The target, a SnoaL-like domain-containing protein: MDLITTAEVEAAATRLMTAFAATNTDDYFDCFAPDATFVFHSEPDRLTSRGEYRALWQGWLEDGWRVAGCASSKAHIQIAGPTAVFSHDVKTVIDVAGTKETLHERETIIFTRTESGSVLAVHEHLSPAPASPKENS

The starting design, a 90-residue minibinder: NLSEEEREAMRQAFVRFVKAAKEGRLAGHHIVYAFSGLSKENRKKQRRVIRRVNERYGPDALEWLASLSEDERVAIFDEVLDEVLEEDRQ

Predicted complex (target, then binder):
């Protein structure tokens, strides 16, 4: 199986982050394999499929949740054959019915080349980050 | 339009939402918990109430509300909910 390239991972990560920032459900979930798994600090249990995550996401949208901003920094890509570990710091602004909250998180996304040759996310781990060093309060 | 039971459920949901906002916990299952116990229709009304509170009291409205007594938060909620309900009758 051919190595996944840094350029392919960058393109896949950009598609994912762009769709997320736009709160574009179809484009966002198209970035994941159907059997992708997710570990979010805001959820008590591992999500075991793209469909399970999409159902939660739809519930959030119905309660007035959306992404109002998303900024990536400190991206790092580690290639391991057909699989890549993408990690970055992310600053996400969410909006729930006009109430905004800024989240400072660390995110790891595992991308892989599928049997069809597509590069898709197969796992996402999201953890809280400490407050920015510049904001010592 | 609302039973007293429904209004009380909405009051309690508003209190939970204010707490979640103060604690920086508006993601994931915390959102679901904040709106739990409300019908789909009443969740829409609740979102309109929250939006109006934010419009009326500014960007720090929920932090300010969290600093008040629960009775004061509920009084503000009731006032804004009554406005939302009156709009639905017109």
């Amino acid at each position: 199986m051919d190595l996944i390239t840094t350029a392919e991972v960058e393109a896949a990560a950009t598609r994912l982050m762009t769709a997320f920032a736009a709160t574009n459900t179809d484009d966002y979930f198209d970035c994941f394999a159907p059997d992708a798994t997710f570990v979010f600090h805001s959820e008590p249990d591992r999500l075991t499929s793209r469909g399970e995550y999409r159902a939660l996401w739809q519930g959030w949208l119905e309660d007035g949740w959306r992404v109002a901003g998303c900024a990536s920094s400190k991206a790092h890509i580690q290639i391991a054959g057909p699989t890549a570990v993408f990690s970055h710091d992310v600053k996400t602004v969410i909006d729930v019915a006009g109430t905004k909250e800024t989240l400072h998180e660390r995110e790891t996304i595992i991308f892989t080349r599928t049997e069809s040759g597509s590069v898709l996310a197969v796992h996402e781990h999201l953890s809280p980050a400490p407050a920015s060093p510049k904001e010592n309060s | 339009n609302l039973s007293e039971e429904e209004r009380e459920a909405m009051r309690q949901a508003f209190v939970r939402f204010v707490k979640a906002a103060k604690e920086g916990r508006l993601a994931g299952h915390h959102i679901v918990y904040a709106f739990s116990g409300l019908s789909k229709e009443n969740r829409k009304k609740q979102r309109r109430v929250i939006r109006r509170v934010n419009e009326r009291y500014g960007p720090d409205a929920l932090e300010w509300l969290a600093s008040l007594s629960e009775d004061e938060r509920v009084a503000i909620f009731d006032e804004v909910l009554d406005e939302v309900l009156e709009e639905d009758r017109q």

The site on the target includes a loop from Ser42 to Pro44, a stretch from Trp60 to Trp65, and two strands joined by a turn at Ala97 and Gly98. All structures here are predictions, and the binding outcomes are computed from them rather than measured.

## Round 1: G28S

The binder's Gly28, in a loop, only grazes the target's Ser42, Glu43 and Trp60. What does G28S do?

Computed binding goes down sharply, and the starting design remains the current lead. No reliable pose emerges, perhaps because the loop needs glycine's small size or backbone freedom.

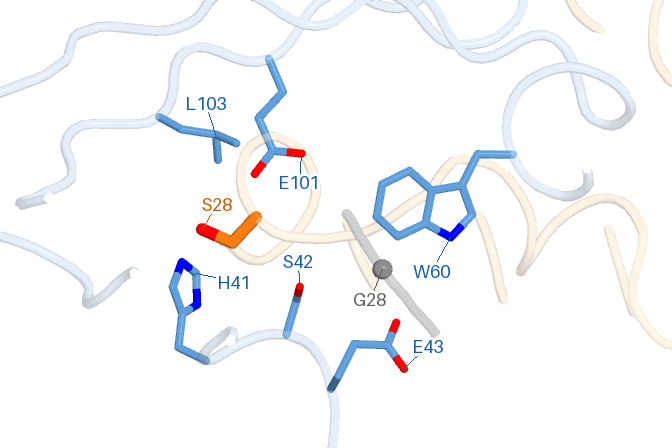
G28S overlaid on the earlier pose, with the old residue gray, the new one orange and target residues, including Ser42, Glu43 and Trp60, blue. Throughout, dashed lines are the polar contacts of just the one model drawn; some don't hold up in repeat predictions, and the text doesn't count them.

## Round 2: I50N

Ile50, on the binder's third helix, rests against the target's Ala97. How does I50N fare?

Predicted affinity is far lower, and the binder cannot be placed with confidence. A polar amide is probably a poor partner for alanine's methyl group.

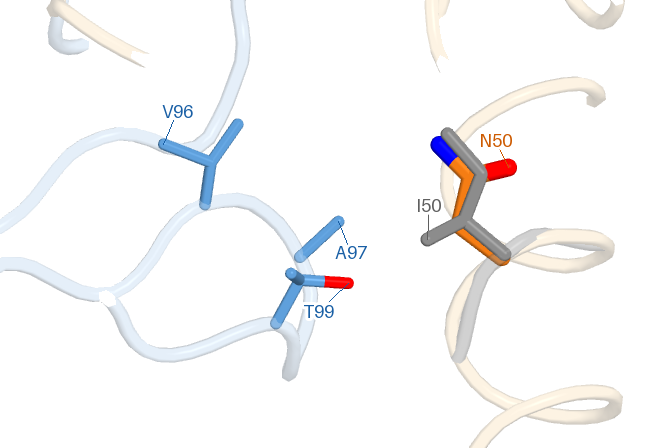
I50N overlaid beside target Val96, Ala97 and Thr99.

## Round 3: I31N and N54S

The binder's Ile31 lies against target Asp63 and Trp65, while its Asn54 hydrogen-bonds to target Thr99. What follows from I31N with N54S?

Computed binding drops steeply, leaving the pose uncertain. Lost nonpolar packing, serine's shorter reach or both could be responsible.

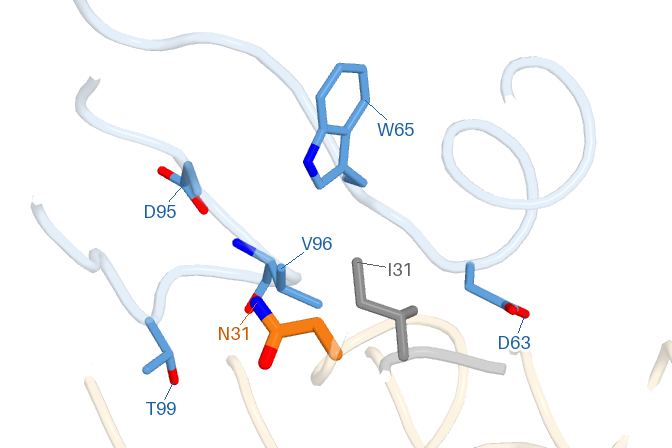
I31N overlaid near target Asp63, Trp65 and Val96.

## Round 4: L26N

The binder's loop residue Leu26 nestles against target Val96, Thr99 and Glu101, with a backbone hydrogen bond to Glu101. What happens with L26N?

Predicted affinity is much lower, with no dependable pose. Asparagine keeps the same backbone atoms, so the likely loss is leucine's hydrophobic cover over the target's strands.

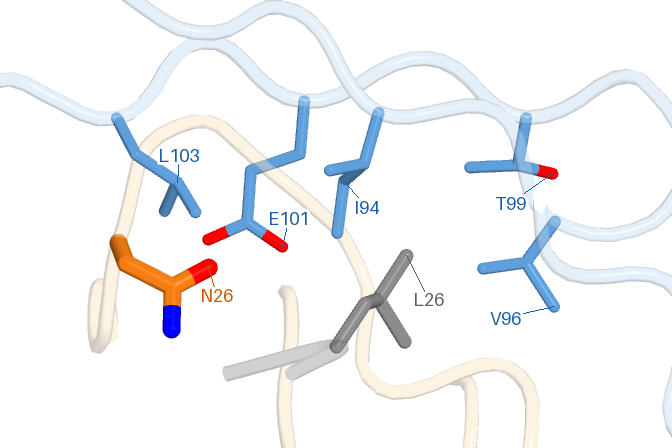
L26N overlaid near target Val96, Thr99 and Glu101.

## Round 5: N54I

What does N54I do to the binder's third helix, where Asn54 hydrogen-bonds to target Thr99?

It sends computed binding far down, and no clear arrangement is predicted. Isoleucine's side chain cannot hydrogen-bond to the threonine, which may explain the loss.

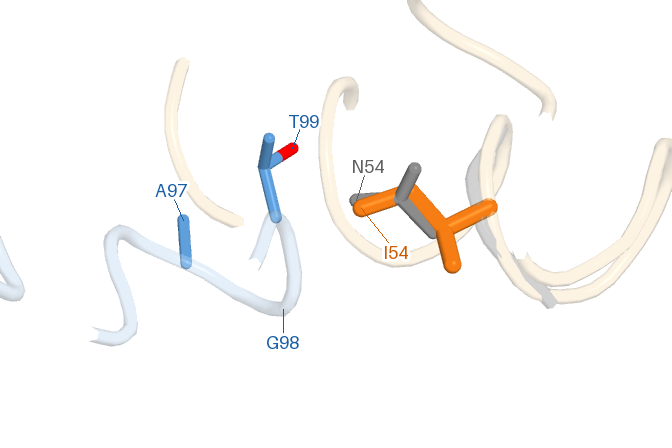
N54I overlaid beside target Ala97, Gly98 and Thr99.

## Round 6: G28L and N54S

The binder's Gly28 skims target Ser42, Glu43 and Trp60, and its Asn54 bonds to target Thr99. How do G28L and N54S do together?

The pair has far lower predicted affinity and no settled pose. Leucine may crowd the loop and serine may fall short of its partner, but their effects cannot be separated.

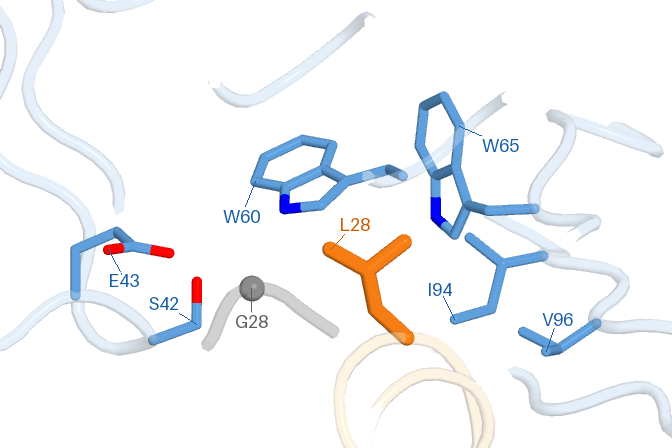
G28L overlaid near target Ser42, Glu43 and Trp60.

## Round 7: I50N and R51L

The binder's Ile50 and Arg51 both touch target Ala97. What if I50N comes with R51L?

Computed binding falls a long way, and the placement is unreliable. I50N alone has a similar effect, so this shows only that a neighboring leucine does not rescue it.

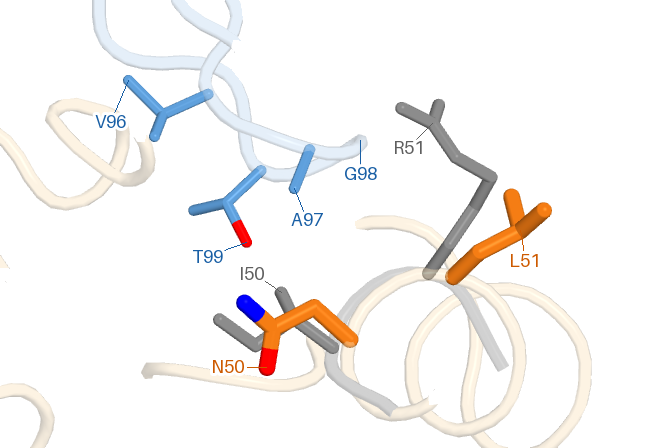
I50N and R51L overlaid by target Val96 through Thr99.

## Round 8: I50L and R51V

What about I50L and R51V, at the same two binder positions against target Ala97?

Predicted affinity is again much lower, without a trustworthy pose. Nonpolar character alone seems insufficient: isoleucine's shape, arginine's length or charge, or both may matter.

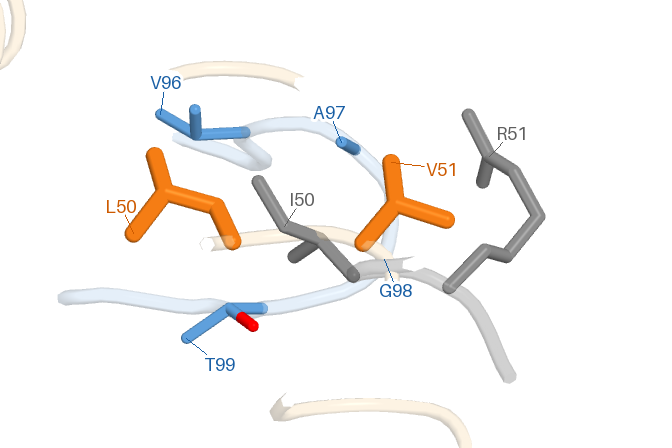
I50L and R51V with target Val96 through Thr99.

## Round 9: G28Y and H29T

Next to the binder's lightly touching Gly28, its His29 hydrogen-bonds to target Ser42 and Glu43 and leans on Pro44. What comes of G28Y with H29T?

Computed binding goes down heavily, and no convincing complex forms in the prediction. Tyrosine's bulk or the loss of histidine's ring could each be the cause.

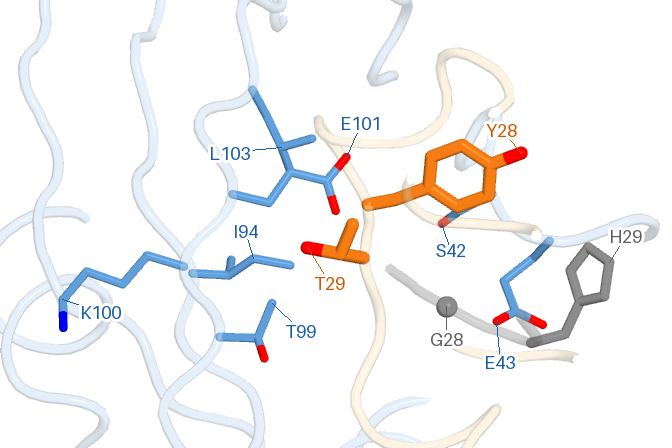
G28Y and H29T overlaid near target Ser42, Glu43 and Glu101.

## Round 10: I31L

Ile31, on the binder's second helix, contacts target Asp63 and Trp65. How does I31L fare?

Computed binding goes up sharply, and this variant becomes the current lead. Leu31 keeps both contacts and also reaches the target's Trp60 and Val96. Leucine is the same size as isoleucine but branches one carbon farther from the backbone, which probably fits it better into this hydrophobic patch.

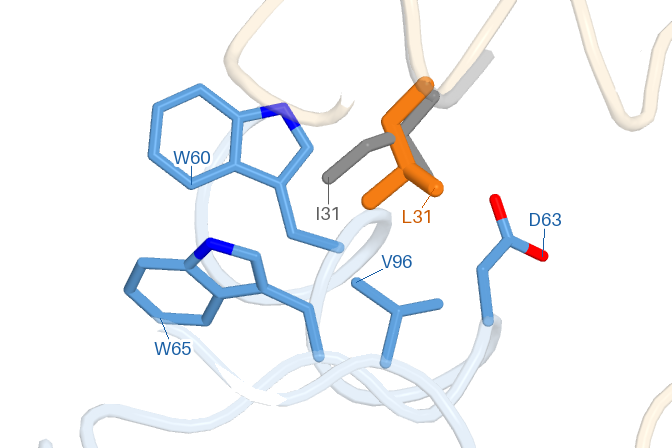
I31L with target Trp60, Asp63, Trp65 and Val96.

## Round 11: N54Y

In the current lead, Asn54 hydrogen-bonds to the target's Ala97 backbone as well as Thr99. What does N54Y do?

Predicted affinity is far lower, with the pose in doubt. Tyrosine is probably too long to reproduce those close bonds at the turn.

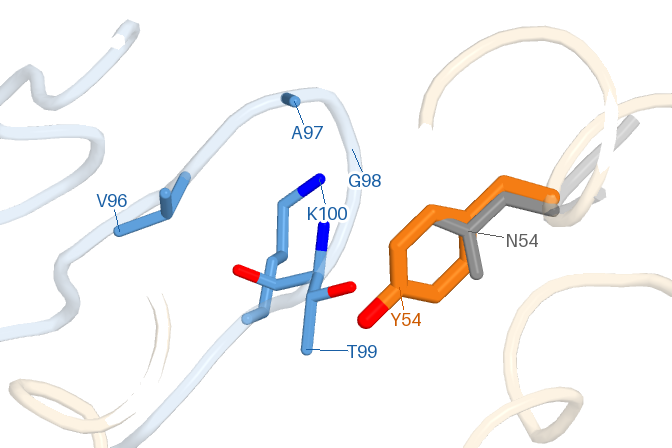
N54Y overlaid beside target Val96 through Lys100.

## Round 12: H29Y

The binder's His29 bonds to target Ser42 through both backbone and side chain, and also contacts Glu43 and Pro44. How does H29Y compare?

Computed binding goes down, so histidine stays. Tyr29 keeps the backbone bonds and the Pro44 packing but loses the side-chain bond to Ser42's backbone, a likely cause. The binder's Leu31 also loses touch with target Asp63.

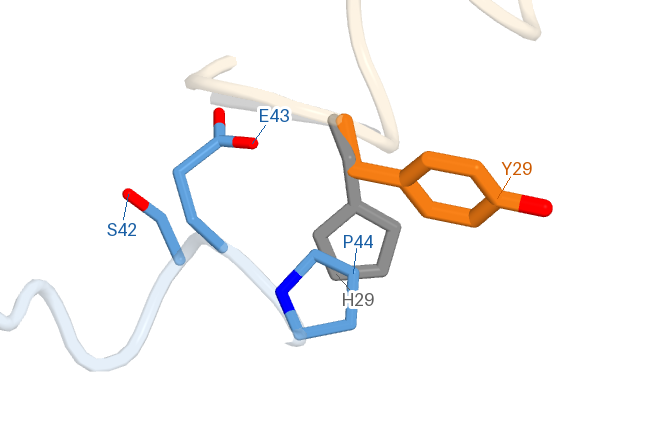
H29Y with target Ser42, Glu43 and Pro44.

## Round 13: L26K

The binder's Leu26 now covers target Val96 and Thr99, its backbone still bonded to Glu101. What is the effect of L26K?

Predicted affinity ends up much lower, and the binder finds no assured position. Despite the nearby glutamate, this spot appears to favor a hydrophobic side chain, consistent with L26N.

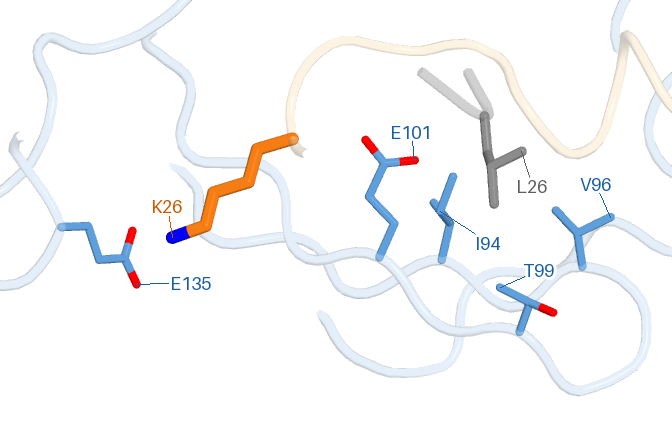
L26K overlaid near target Val96, Thr99 and Glu101.

## Round 14: L31P

The binder's Leu31 sits among target Trp60, Asp63, Trp65 and Val96. Where does L31P take the design?

Computed binding plunges, with no reliable pose to inspect. Proline lacks leucine's reach and may also distort the second helix.

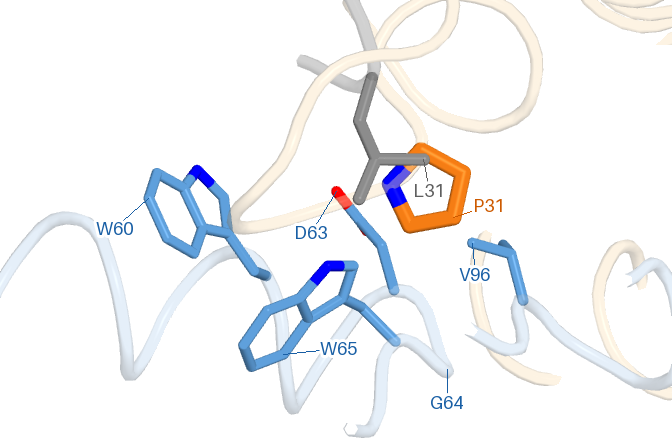
L31P overlaid near target Trp60, Trp65 and Val96.

## Round 15: N54T

What happens when N54T replaces the binder's amide that bonds to target Ala97 and Thr99?

Predicted affinity is far lower, and the arrangement is uncertain. Threonine is polar too, so asparagine's reach and bonding geometry probably count.

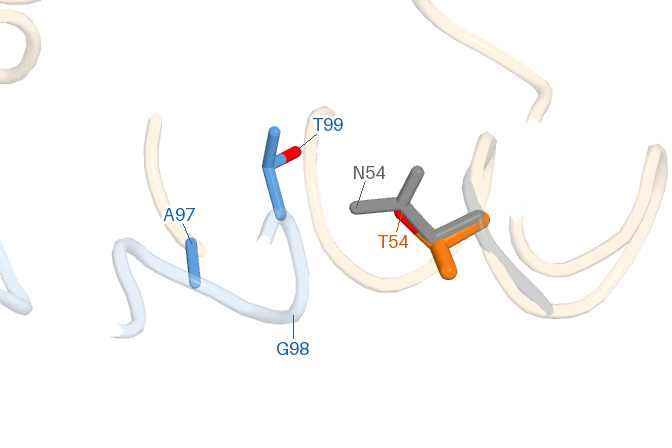
N54T overlaid beside target Ala97, Gly98 and Thr99.

## Round 16: H29K

The binder's His29 meets target Ser42, Glu43 and Pro44. What does H29K bring?

Computed binding goes down steeply. Lys29 retains the backbone bond to Glu43 and the Pro44 contact, but both bonds to Ser42 vanish. That may be why it costs more than tyrosine, which keeps the backbone pairing.

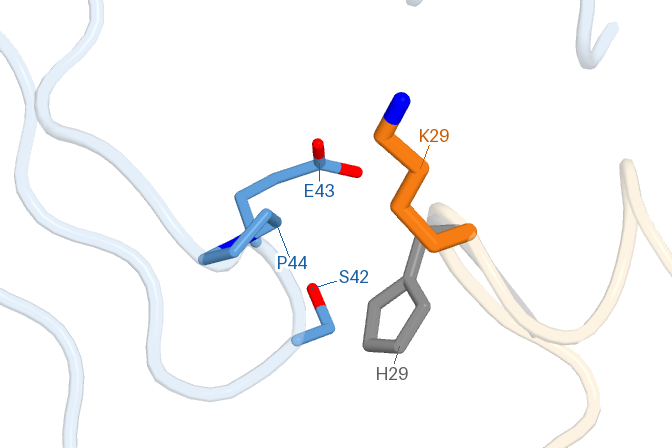
H29K with target Ser42, Glu43 and Pro44.

## Round 17: A34I and L62M

The binder's Ala34 makes no lasting contact with the target, while Leu62, on its fourth helix, touches target Thr99. How do A34I and L62M fare together?

Predicted affinity is higher, and both edits join the current lead. Ile34 still has no consistent target contact, Met62 still touches Thr99, and the binder's Leu26 regains its packing against target Glu101. Subtle repacking within the binder is plausible, but neither edit can be credited alone.

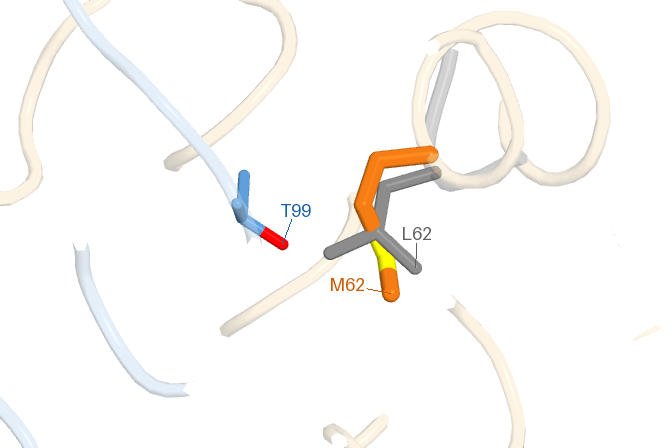
L62M with target Thr99.

## Round 18: R47V

Arg47, on the binder's third helix, hydrogen-bonds to the target's Glu62 backbone and touches Gly64. What results from R47V?

Computed binding goes up, and the edit is kept. Val47 gives up the hydrogen bond and lies against target Asp63 and Gly64. Compact packing may be worth more here than a bond from a long, flexible side chain.

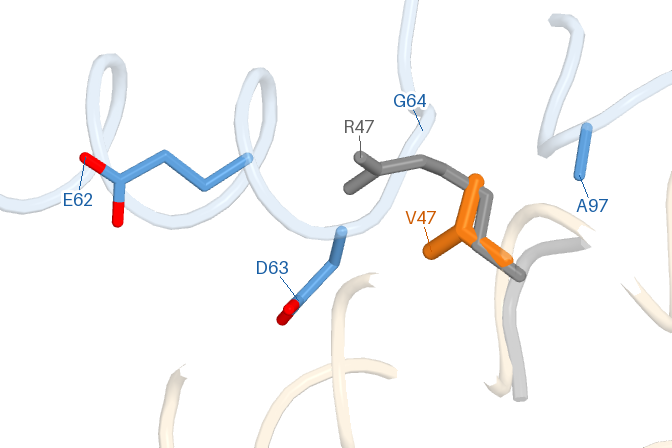
R47V with target Glu62, Asp63, Gly64 and Ala97.

## What does this target want from a binder?

The best design overall carries I31L, A34I, R47V and L62M, and its predicted affinity is far higher than that of the starting design.

Its sequence: NLSEEEREAMRQAFVRFVKAAKEGRLAGHHLVYIFSGLSKENRKKQVRVIRRVNERYGPDAMEWLASLSEDERVAIFDEVLDEVLEEDRQ

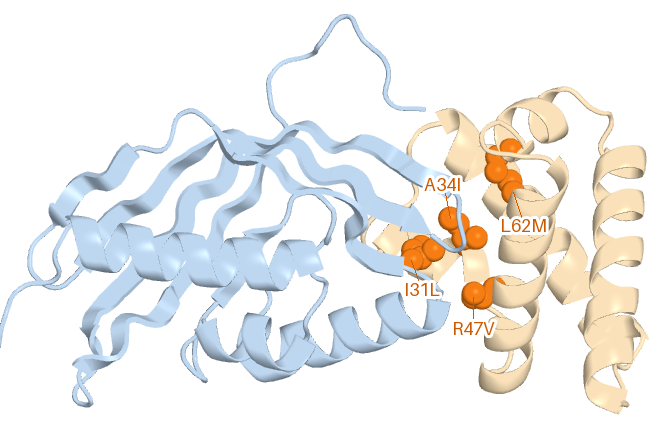
The final complex, with the target pale blue, the binder pale orange and the side chains changed from the start as orange spheres.

The predictions favor well-fitted hydrophobic side chains: binder Leu31 against target Trp60, Trp65 and Val96, and binder Leu26 across target Val96, Thr99 and Glu101. On the binder's third helix, they favor Ile50 beside target Ala97, and valine over arginine at position 47.

They also favor specific polar contacts: binder His29 bonding to the target's Ser42 loop, and binder Asn54 bonding to target Ala97 and Thr99. The binder's Phe17 and Phe35 add packing, and its Arg43 forms a salt bridge with target Asp63, though no round tests these three.

For computed binding, the changes to avoid are polar or charged replacements at binder positions 26 and 50, proline at 31, swaps that sacrifice the hydrogen bonds at 29 or 54, and probably anything larger than glycine at 28.